Student: The target is a DUF3310 domain-containing protein, with this sequence: MGGEHYRSPVQHWDYVELNGLRYTEGCATKYATRNRKKHEDPRQDLEKAIHYVEKVQDLYRNGVLLPRSAPVAITPDAFAAANGLTEDEAEVVRLLTFWESDPELTAALNLLRKMIEEVGA

The starting minibinder has this sequence: DEKELRKLLKKFVKKREFRSIKYFLEAIISESENDDEKEELKELLKEAKNSDPDQRLEILMKLVKIMPRTYGEELLRFLRRFIEREERRDDARR

A model of the two together, with the target as the first chain:
């Protein structure tokens, strides 16, 4: 028994579907919060999360993707509590859920890079 | 108006709310092309992190006043949107 099994009453796809996250935001939050304690270096997932946040930022800068302004059905804090997220992970989810400006996306990138630095110390 | 700014910033002196404003400020500051200004703002932000709420308020007031106007405007817009979301979340009249 691996002991790394994680069950959540609020799954990531529930969070995405019920809050109306777009594909890139969904992928970014998926990889930022995917727990890979079993067998893989979490740096690869965090690098994927960065890739998707960079894509959100690029699409925003080119006028293709506009910020969302709809209320959420599941708050970032509720998702974080249900899934045992760290404070940094929870803040990444909040930023990708509520971003309305370029600096908010940069803040998410900086947090993800900080998380990568902490993995292999 | 200084009175309005103080009222706004007072909502961000608790640890959790300050954490969000800190990440936003770090992002804005990282984009500055003036290295001396960047370092001054970073030091003030570090001081705010290590301060009690009353001191934190005064440091945030100073931060907004000395940063370039465009950065200050972005920060204020972010803060107002943040509060609007919090009020909407708490508001039973939705």
């Amino acid at each position: 028994m691996g002991g790394e099994h994680y069950r959540s009453p609020v799954q990531h796809w529930d969070y995405v579907e019920l809050n109306g996250l777009r594909y890139t935001e969904g992928c970014a939050t998926k990889y930022a919060t995917r727990n890979r304690k079993k067998h893989e270096d979490p740096r690869q997932d965090l690098e994927k999360a960065i890739h998707y946040v960079e894509k959100v930022q690029d699409l925003y800068r080119n006028g293709v993707l506009l910020p969302r302004s709809a209320p959420v059905a599941i708050t970032p804090d509720a998702f974080a509590a249900a899934n045992g997220l760290t404070e940094d992970e929870a803040e990444v989810v909040r930023l990708l859920t509520f971003w309305e400006s370029d600096p908010e996306l940069t803040a998410a990138l900086n947090l993800l890079r900080k998380m990568i630095e902490e993995v292999g110390a | 108006d200084e009175k309005e700014l103080r009222k706004l910033l007072k909502k961000f002196v608790k640890k959790r709310e300050f954490r969000s404003i800190k990440y936003f400020l770090e992002a804005i500051i990282s984009e500055s092309e003036n290295d001396d200004e960047k370092e001054e703002l970073k030091e003030l932000l570090k001081e705010a992190k290590n301060s009690d709420p009353d001191q934190r308020l005064e440091i945030l007031m100073k931060l907004v006043k000395i940063m370039p106007r465009t950065y200050g405007e972005e920060l204020l817009r972010f803060l107002r949107r943040f509060i609007e979301r919090e009020e909407r979340r708490d508001d039973a009249r939705r």

Tutor: Every structure and outcome we discuss is a structural model's prediction, plausible but not verified by measurement.

Student: What happens with S to H at position 20 of the binder?

Tutor: This variant is predicted to bind more tightly than the starting design. S20, in the binder's second helix, hydrogen bonds to the target's E91, and histidine keeps that bond. Elsewhere, the binder's F82 now rests against the target's R94. The larger polar side chain may reach E91 from a better position, though the contacts do not settle the cause. The H20 variant becomes the incumbent, the best design so far and the base for further mutations.

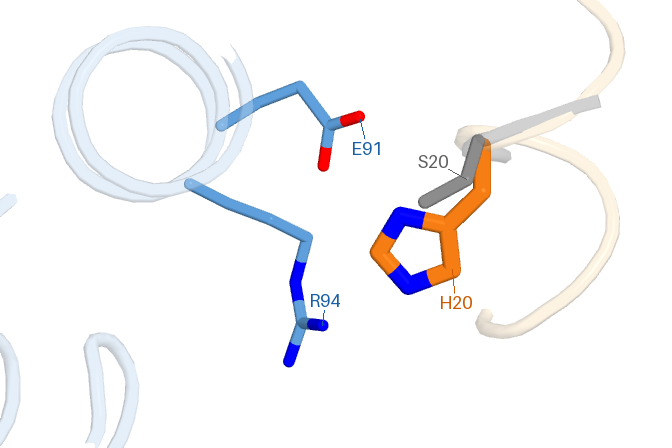
S to H at position 20 near the target's E91 and R94, with the old side chain gray, the new one orange and target residues blue. Only one of the repeated predictions is pictured each time, with dashes for its possible hydrogen bonds; some don't hold up in repeat predictions, and the text doesn't count them.

Student: What about A to Y at position 27?

Tutor: It is predicted to bind far more weakly than the incumbent. A27, also in the second helix, nestles against the target's P103, T106 and A107. With tyrosine, the model cannot place the binder with any confidence. I infer a snug, largely nonpolar spot that suits a methyl group and has no room for a ring.

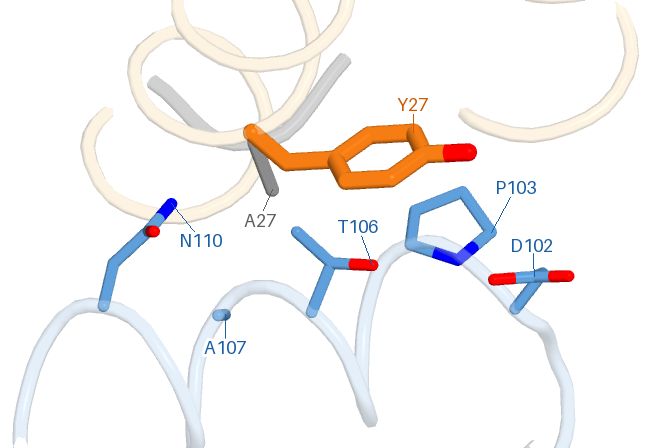
A to Y at position 27, with the target's P103, T106 and A107.

Student: And R to D at position 81?

Tutor: Predicted binding is sharply reduced. R81, in the binder's fifth helix, lies against the target's E100 and forms salt bridges with both E100 and E104. The aspartate variant has no reliable docked arrangement. A short, negative side chain cannot make those bridges and would probably be repelled by the two glutamates.

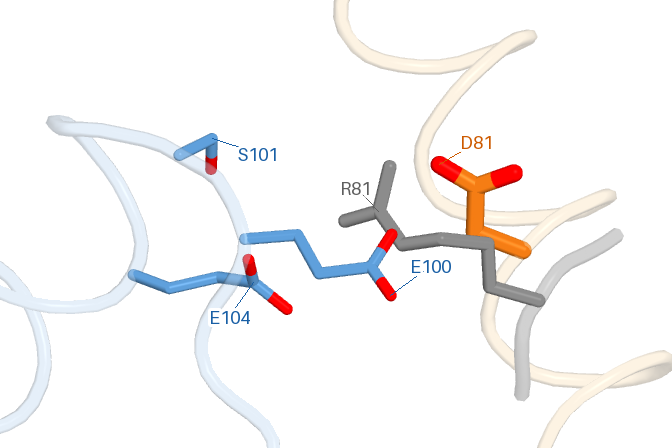
R to D at position 81, beside the target's E100, S101 and E104.

Student: How does E to Y at position 86 fare?

Tutor: It underperforms the incumbent in silico. E86, in the fifth helix, forms a salt bridge with the target's R94. Tyrosine still engages R94, through a hydrogen bond and packing, but it is neutral. Those contacts apparently do not make up for the lost charge pairing.

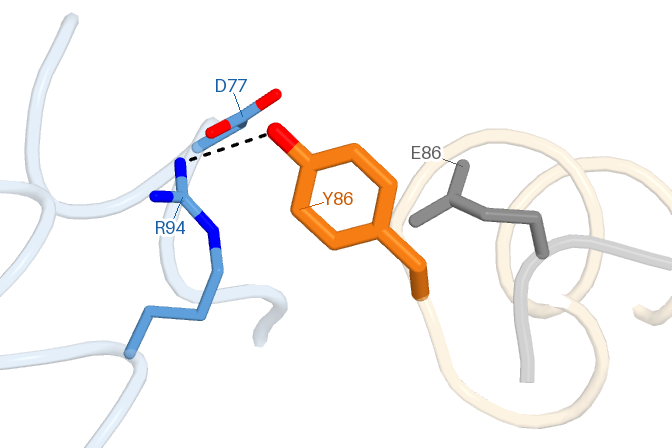
E to Y at position 86, with the target's D77 and R94.

Student: What does R to L at position 85 do?

Tutor: That mutation is predicted to weaken binding considerably. R85, in the fifth helix, leans on the target's F98 but also sits near the target's R94, another positive charge. Leucine removes that proximity and keeps the F98 contact, while the binder's R81 gains a hydrogen bond to the backbone of F98. All of this sounds favorable, so the contacts do not explain the loss.

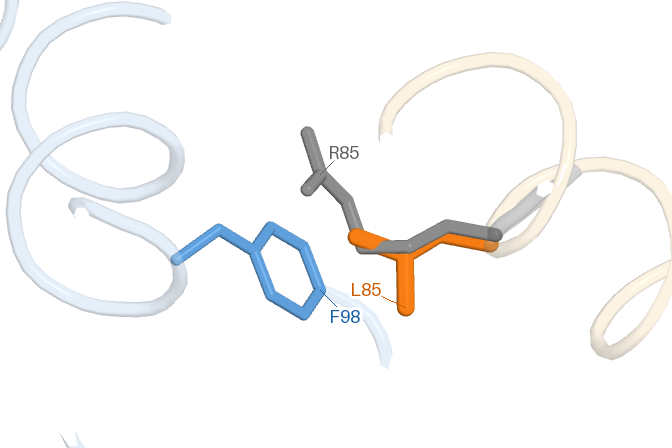
R to L at position 85, next to the target's F98.

Student: Suppose we change Y to K at position 23.

Tutor: The variant is predicted to bind much more weakly. In the incumbent, Y23 projects from the second helix, packs against the target's E91 and L111, and hydrogen bonds to its D88 and K114. With lysine, no trustworthy complex emerges. It lacks the broad ring and the hydroxyl, and its charge may be unwelcome beside K114 despite the acidic residues nearby.

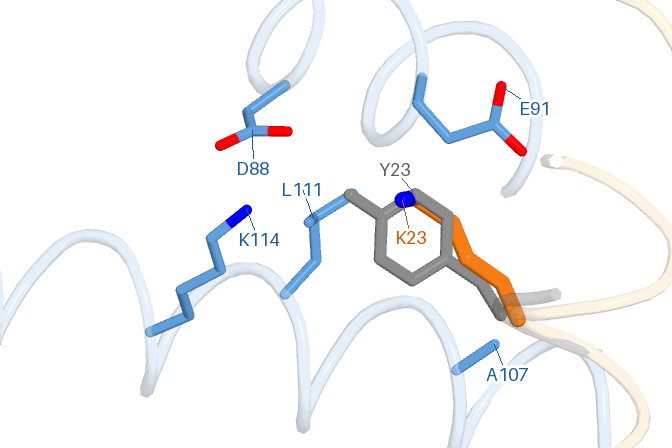
Y to K at position 23, among the target's D88, E91, L111 and K114.

Student: What is the result of A to K at position 27?

Tutor: Predicted binding is greatly reduced, and the binder's placement becomes uncertain. Lysine is more flexible than tyrosine, but it is still long and brings a charge to where alanine touches the target's P103, T106 and A107. Flexibility seems to be no remedy in so close a fit.

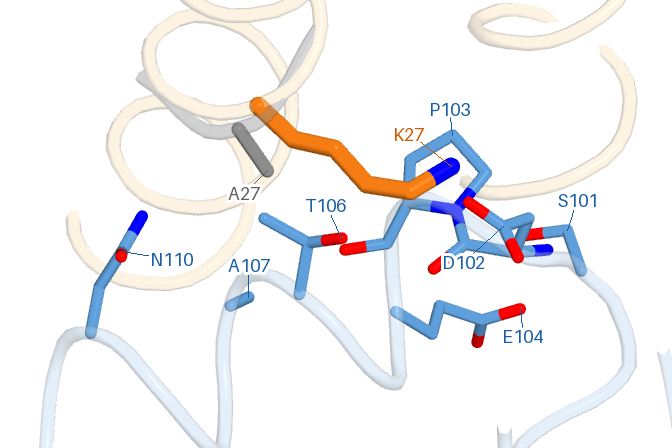
A to K at position 27, laid onto the incumbent's pose, with the target's P103, T106 and A107.

Student: How about R to Y at position 81?

Tutor: It underperforms badly in silico, with no dependable binding geometry. Tyrosine is long and can donate a hydrogen bond, but it cannot reproduce arginine's salt bridges to the target's E100 and E104. That suggests that avoiding a negative charge here is not enough.

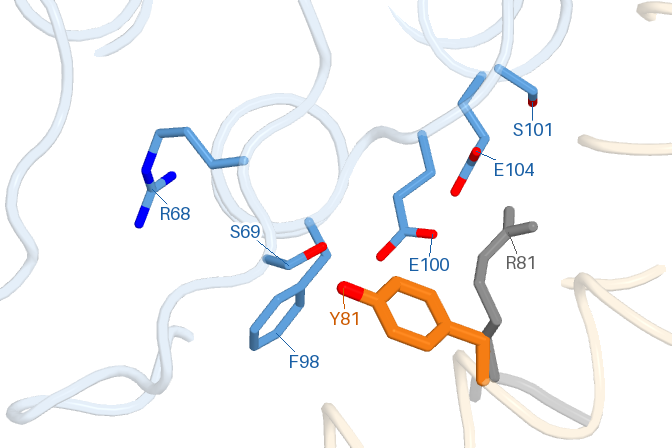
R to Y at position 81, laid onto the incumbent's pose, with the target's F98, E100 and E104.

Student: And R to F at position 81?

Tutor: This is predicted to weaken binding severely, and the model again finds no convincing arrangement. Phenylalanine offers a surface for packing but nothing to pair with the carboxylates of the target's E100 and E104. A nonpolar ring could also shield them from water without compensation.

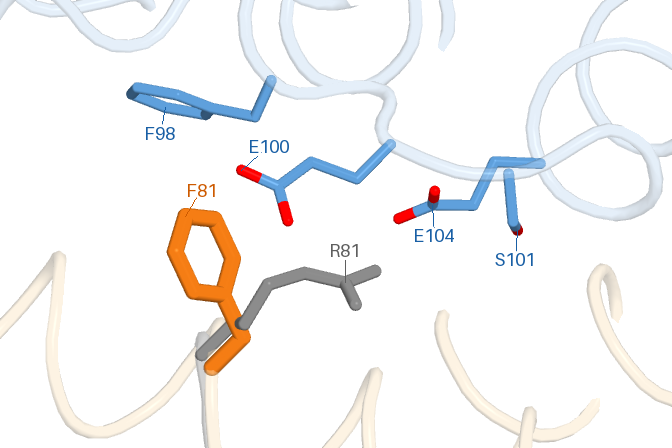
R to F at position 81, near the target's F98, E100 and E104.

Student: What comes of A to W at position 27?

Tutor: The variant is predicted to bind far more weakly, and where it would sit is unclear. Tryptophan is the largest side chain, and alanine already reaches the target's P103, T106 and A107. Making room would presumably push the second helix away from the target.

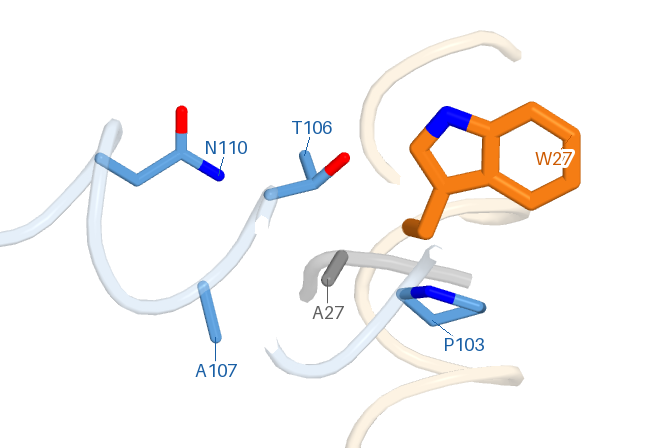
A to W at position 27, with the target's P103, T106, A107 and N110.

Student: What about R to Y at position 85?

Tutor: Predicted binding is reduced, though less than with leucine. Tyrosine keeps the packing against the target's F98 and removes the positive charge near its R94. Arginine may lie especially well against the F98 ring, as its flat, charged end often does with aromatics, but that is an inference.

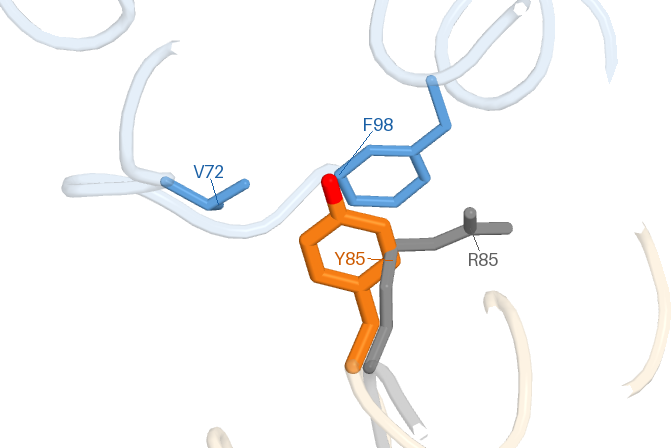
R to Y at position 85, beside the target's V72 and F98.

Student: How does A to I at position 27 compare?

Tutor: It underperforms the incumbent by a wide margin in silico, and no credible complex is found. Isoleucine is nonpolar like alanine, but it branches right next to the backbone. The surface formed by the target's P103, T106 and A107 seems to reject added bulk even when it is hydrophobic.

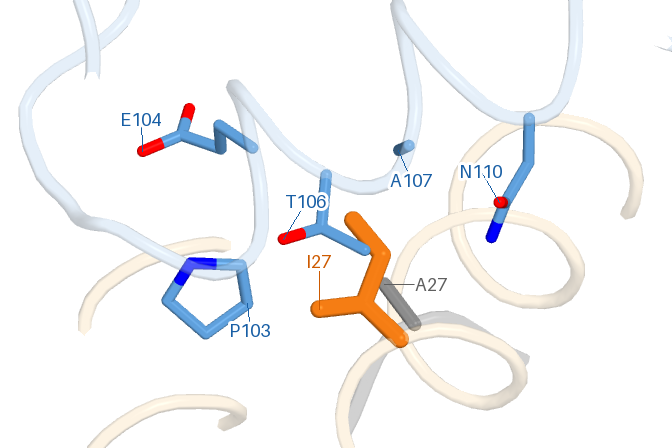
A to I at position 27, laid onto the incumbent's pose, with the target's P103, T106 and A107.

Student: What happens with Y to Q at position 23?

Tutor: It is predicted to bind more weakly, although the drop is smaller than with lysine. Glutamine still packs against the target's E91 and L111, but the hydrogen bonds to D88 and K114 disappear, and the binder's F82 loses touch with the target's R94. Tyrosine probably works by combining a broad packing surface with a polar tip at the right distance.

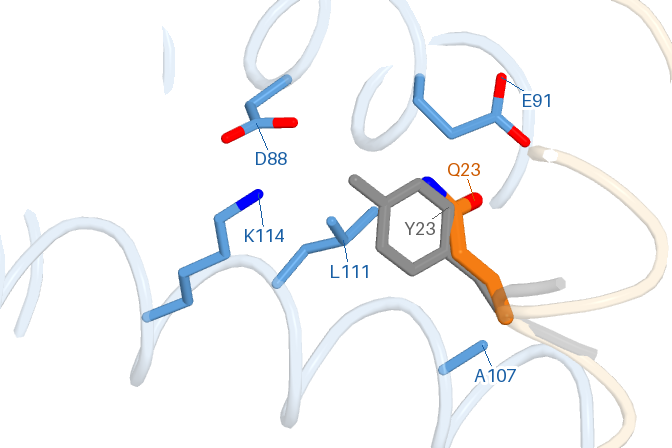
Y to Q at position 23, among the target's D88, E91, L111 and K114.

Student: And A to S at position 27?

Tutor: Predicted binding is strongly reduced, and the model is unsure how the pair would meet. Serine adds only a hydroxyl, so bulk alone is an unlikely explanation. Burying that polar group against the target's P103, T106 and A107 may be costly, and serine also favors helices less than alanine does. The position appears to need a side chain that is both tiny and nonpolar.

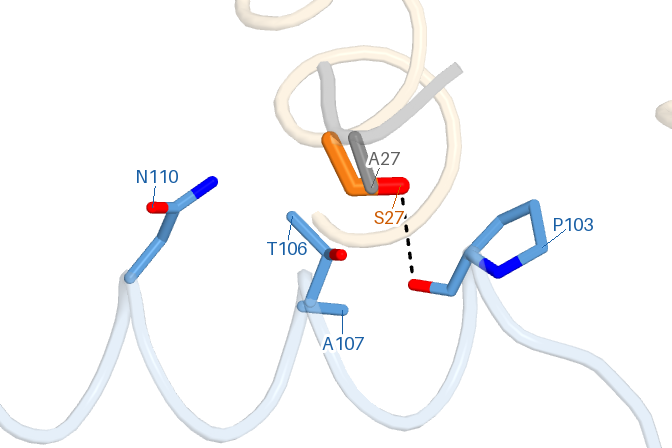
A to S at position 27, with the target's P103, T106, A107 and N110.

Student: What does E to L at position 31 do?

Tutor: This mutation is predicted to strengthen binding. E31, one turn along the second helix from A27, hydrogen bonds to the target's T106 but holds a negative charge near its D102. Leucine gives up the bond, removes that charge and packs against P103 and T106. The binder's S30 also gains a hydrogen bond to the target's N110. Less repulsion and better nonpolar packing probably both help, though this variant cannot separate them. The design with H20 and L31 becomes the incumbent.

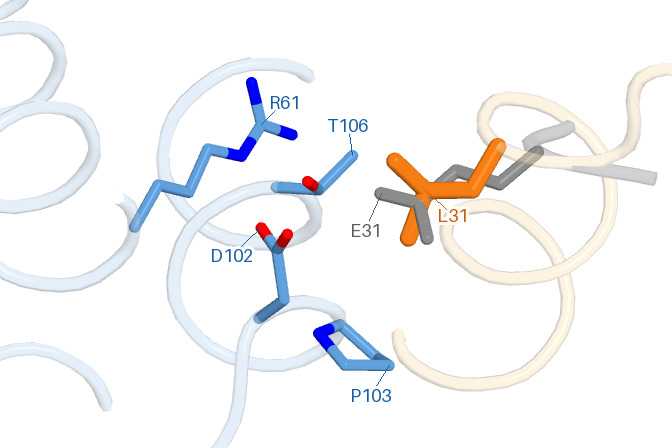
E to L at position 31, near the target's D102, P103 and T106.

Student: How about R to E at position 89?

Tutor: Predicted binding is essentially unchanged. R89, in the fifth helix, only grazes the target's T75. Glutamate makes firmer contact with T75 but comes near the target's negative D77. These effects may cancel, or this peripheral position may simply matter little. The incumbent keeps R89.

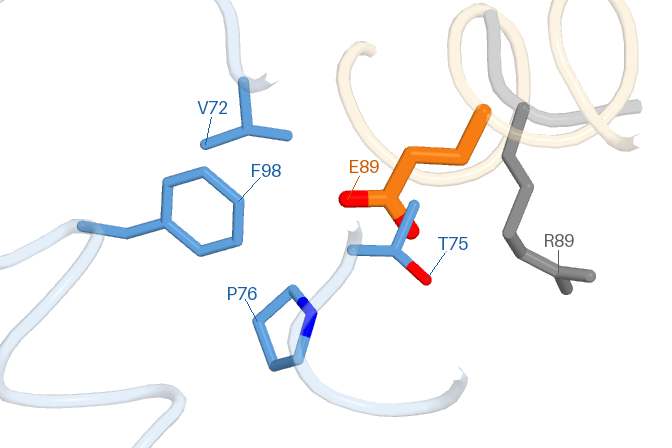
R to E at position 89, with the target's V72, T75 and P76.

Student: What is the effect of F to M at position 82?

Tutor: Here predicted binding stays about level. F82, in the fifth helix, rests against the target's R94, whereas methionine makes no persistent contact with the target. The binder's E86 also ceases to sit close to the like-charged D77 of the target. Either that relief offsets the lost packing, or the packing contributes little, which cautions against crediting it for the gain with H20. F82 stays.

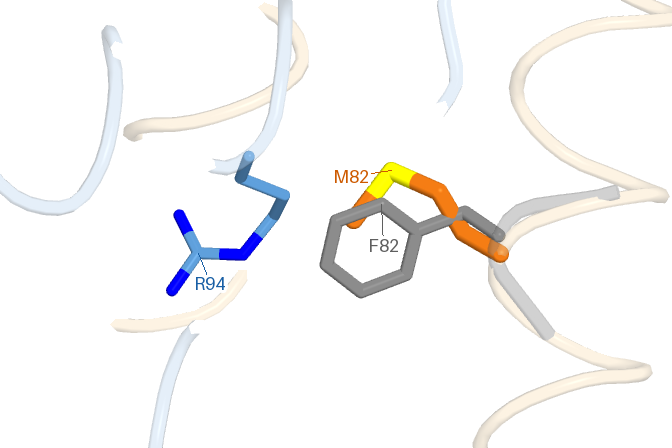
F to M at position 82, beside the target's R94.

Student: And R to I at position 85?

Tutor: The variant underperforms the incumbent in silico. Isoleucine touches the target's F98 and removes the like charge near R94, just as leucine and tyrosine do. Arginine evidently offers something these neutral side chains lack, and the contacts alone do not reveal what.

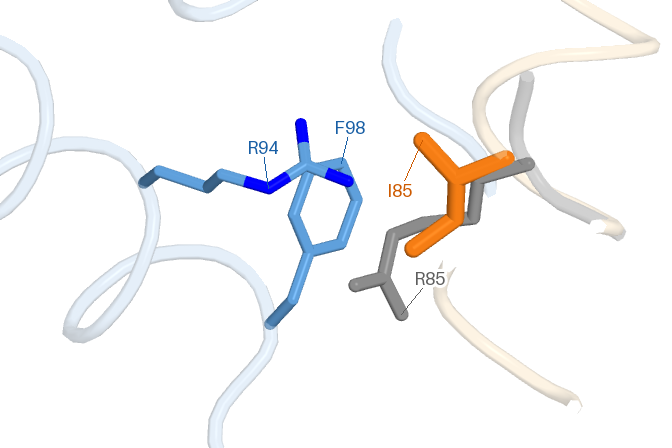
R to I at position 85, with the target's R94 and F98.

Student: What about R to P at position 81?

Tutor: It is predicted to bind much more weakly. Proline has no lasting contact with the target, so the packing against E100 and the salt bridges to E100 and E104 are gone. The hydrogen bond from the binder's S30 to the target's N110 is lost too. Like the other replacements here, proline lacks the positive charge, and it may also distort the fifth helix.

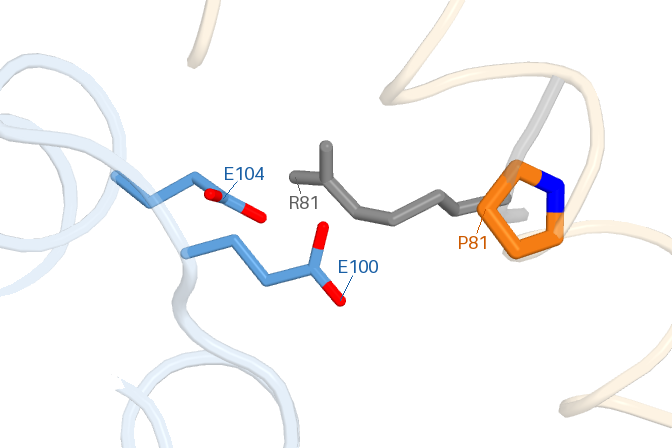
R to P at position 81, near the target's E100 and E104.

Student: Which design is best overall?

Tutor: The incumbent, which carries S to H at position 20 and E to L at position 31. It is predicted to bind far more tightly than the starting design, and the model is confident of its interface. Its sequence is: DEKELRKLLKKFVKKREFRHIKYFLEAIISLSENDDEKEELKELLKEAKNSDPDQRLEILMKLVKIMPRTYGEELLRFLRRFIEREERRDDARR

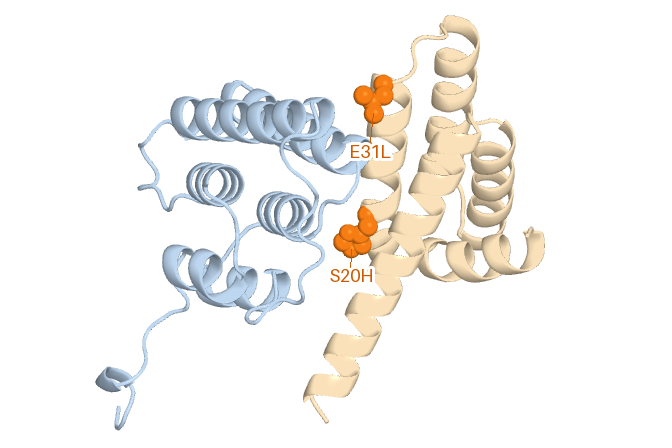
The whole final complex, with the target pale blue, the binder pale orange and the side chains that differ from the start as orange spheres.

Student: So what does this target want from a binder?

Tutor: The predictions favor two helices with different jobs. The binder's second helix covers the target's P103, T106 and A107 with close nonpolar packing: alanine at position 27 and leucine at 31, supported by F24 and I28, which are not varied here. Earlier in that helix, the model prefers histidine at 20, bonding to the target's E91, and tyrosine at 23, lying against E91 and L111. That packing persists in the final model, whereas the tyrosine's hydrogen bonds do not.

The fifth helix supplies charged side chains. The predictions favor arginine at 81 for the target's E100 and E104, glutamate at 86 for its R94, and arginine at 85 against its F98. Positions 82 and 89 look more tolerant, on the evidence of one substitution each.

They disfavor anything larger or more polar than alanine at 27, losing the ring at 23, and giving up the charges at 81, 85 or 86. Like charges need judging individually: replacing the glutamate near the target's D102 improves predicted binding, while replacing the arginine at 85, near its R94, reduces it.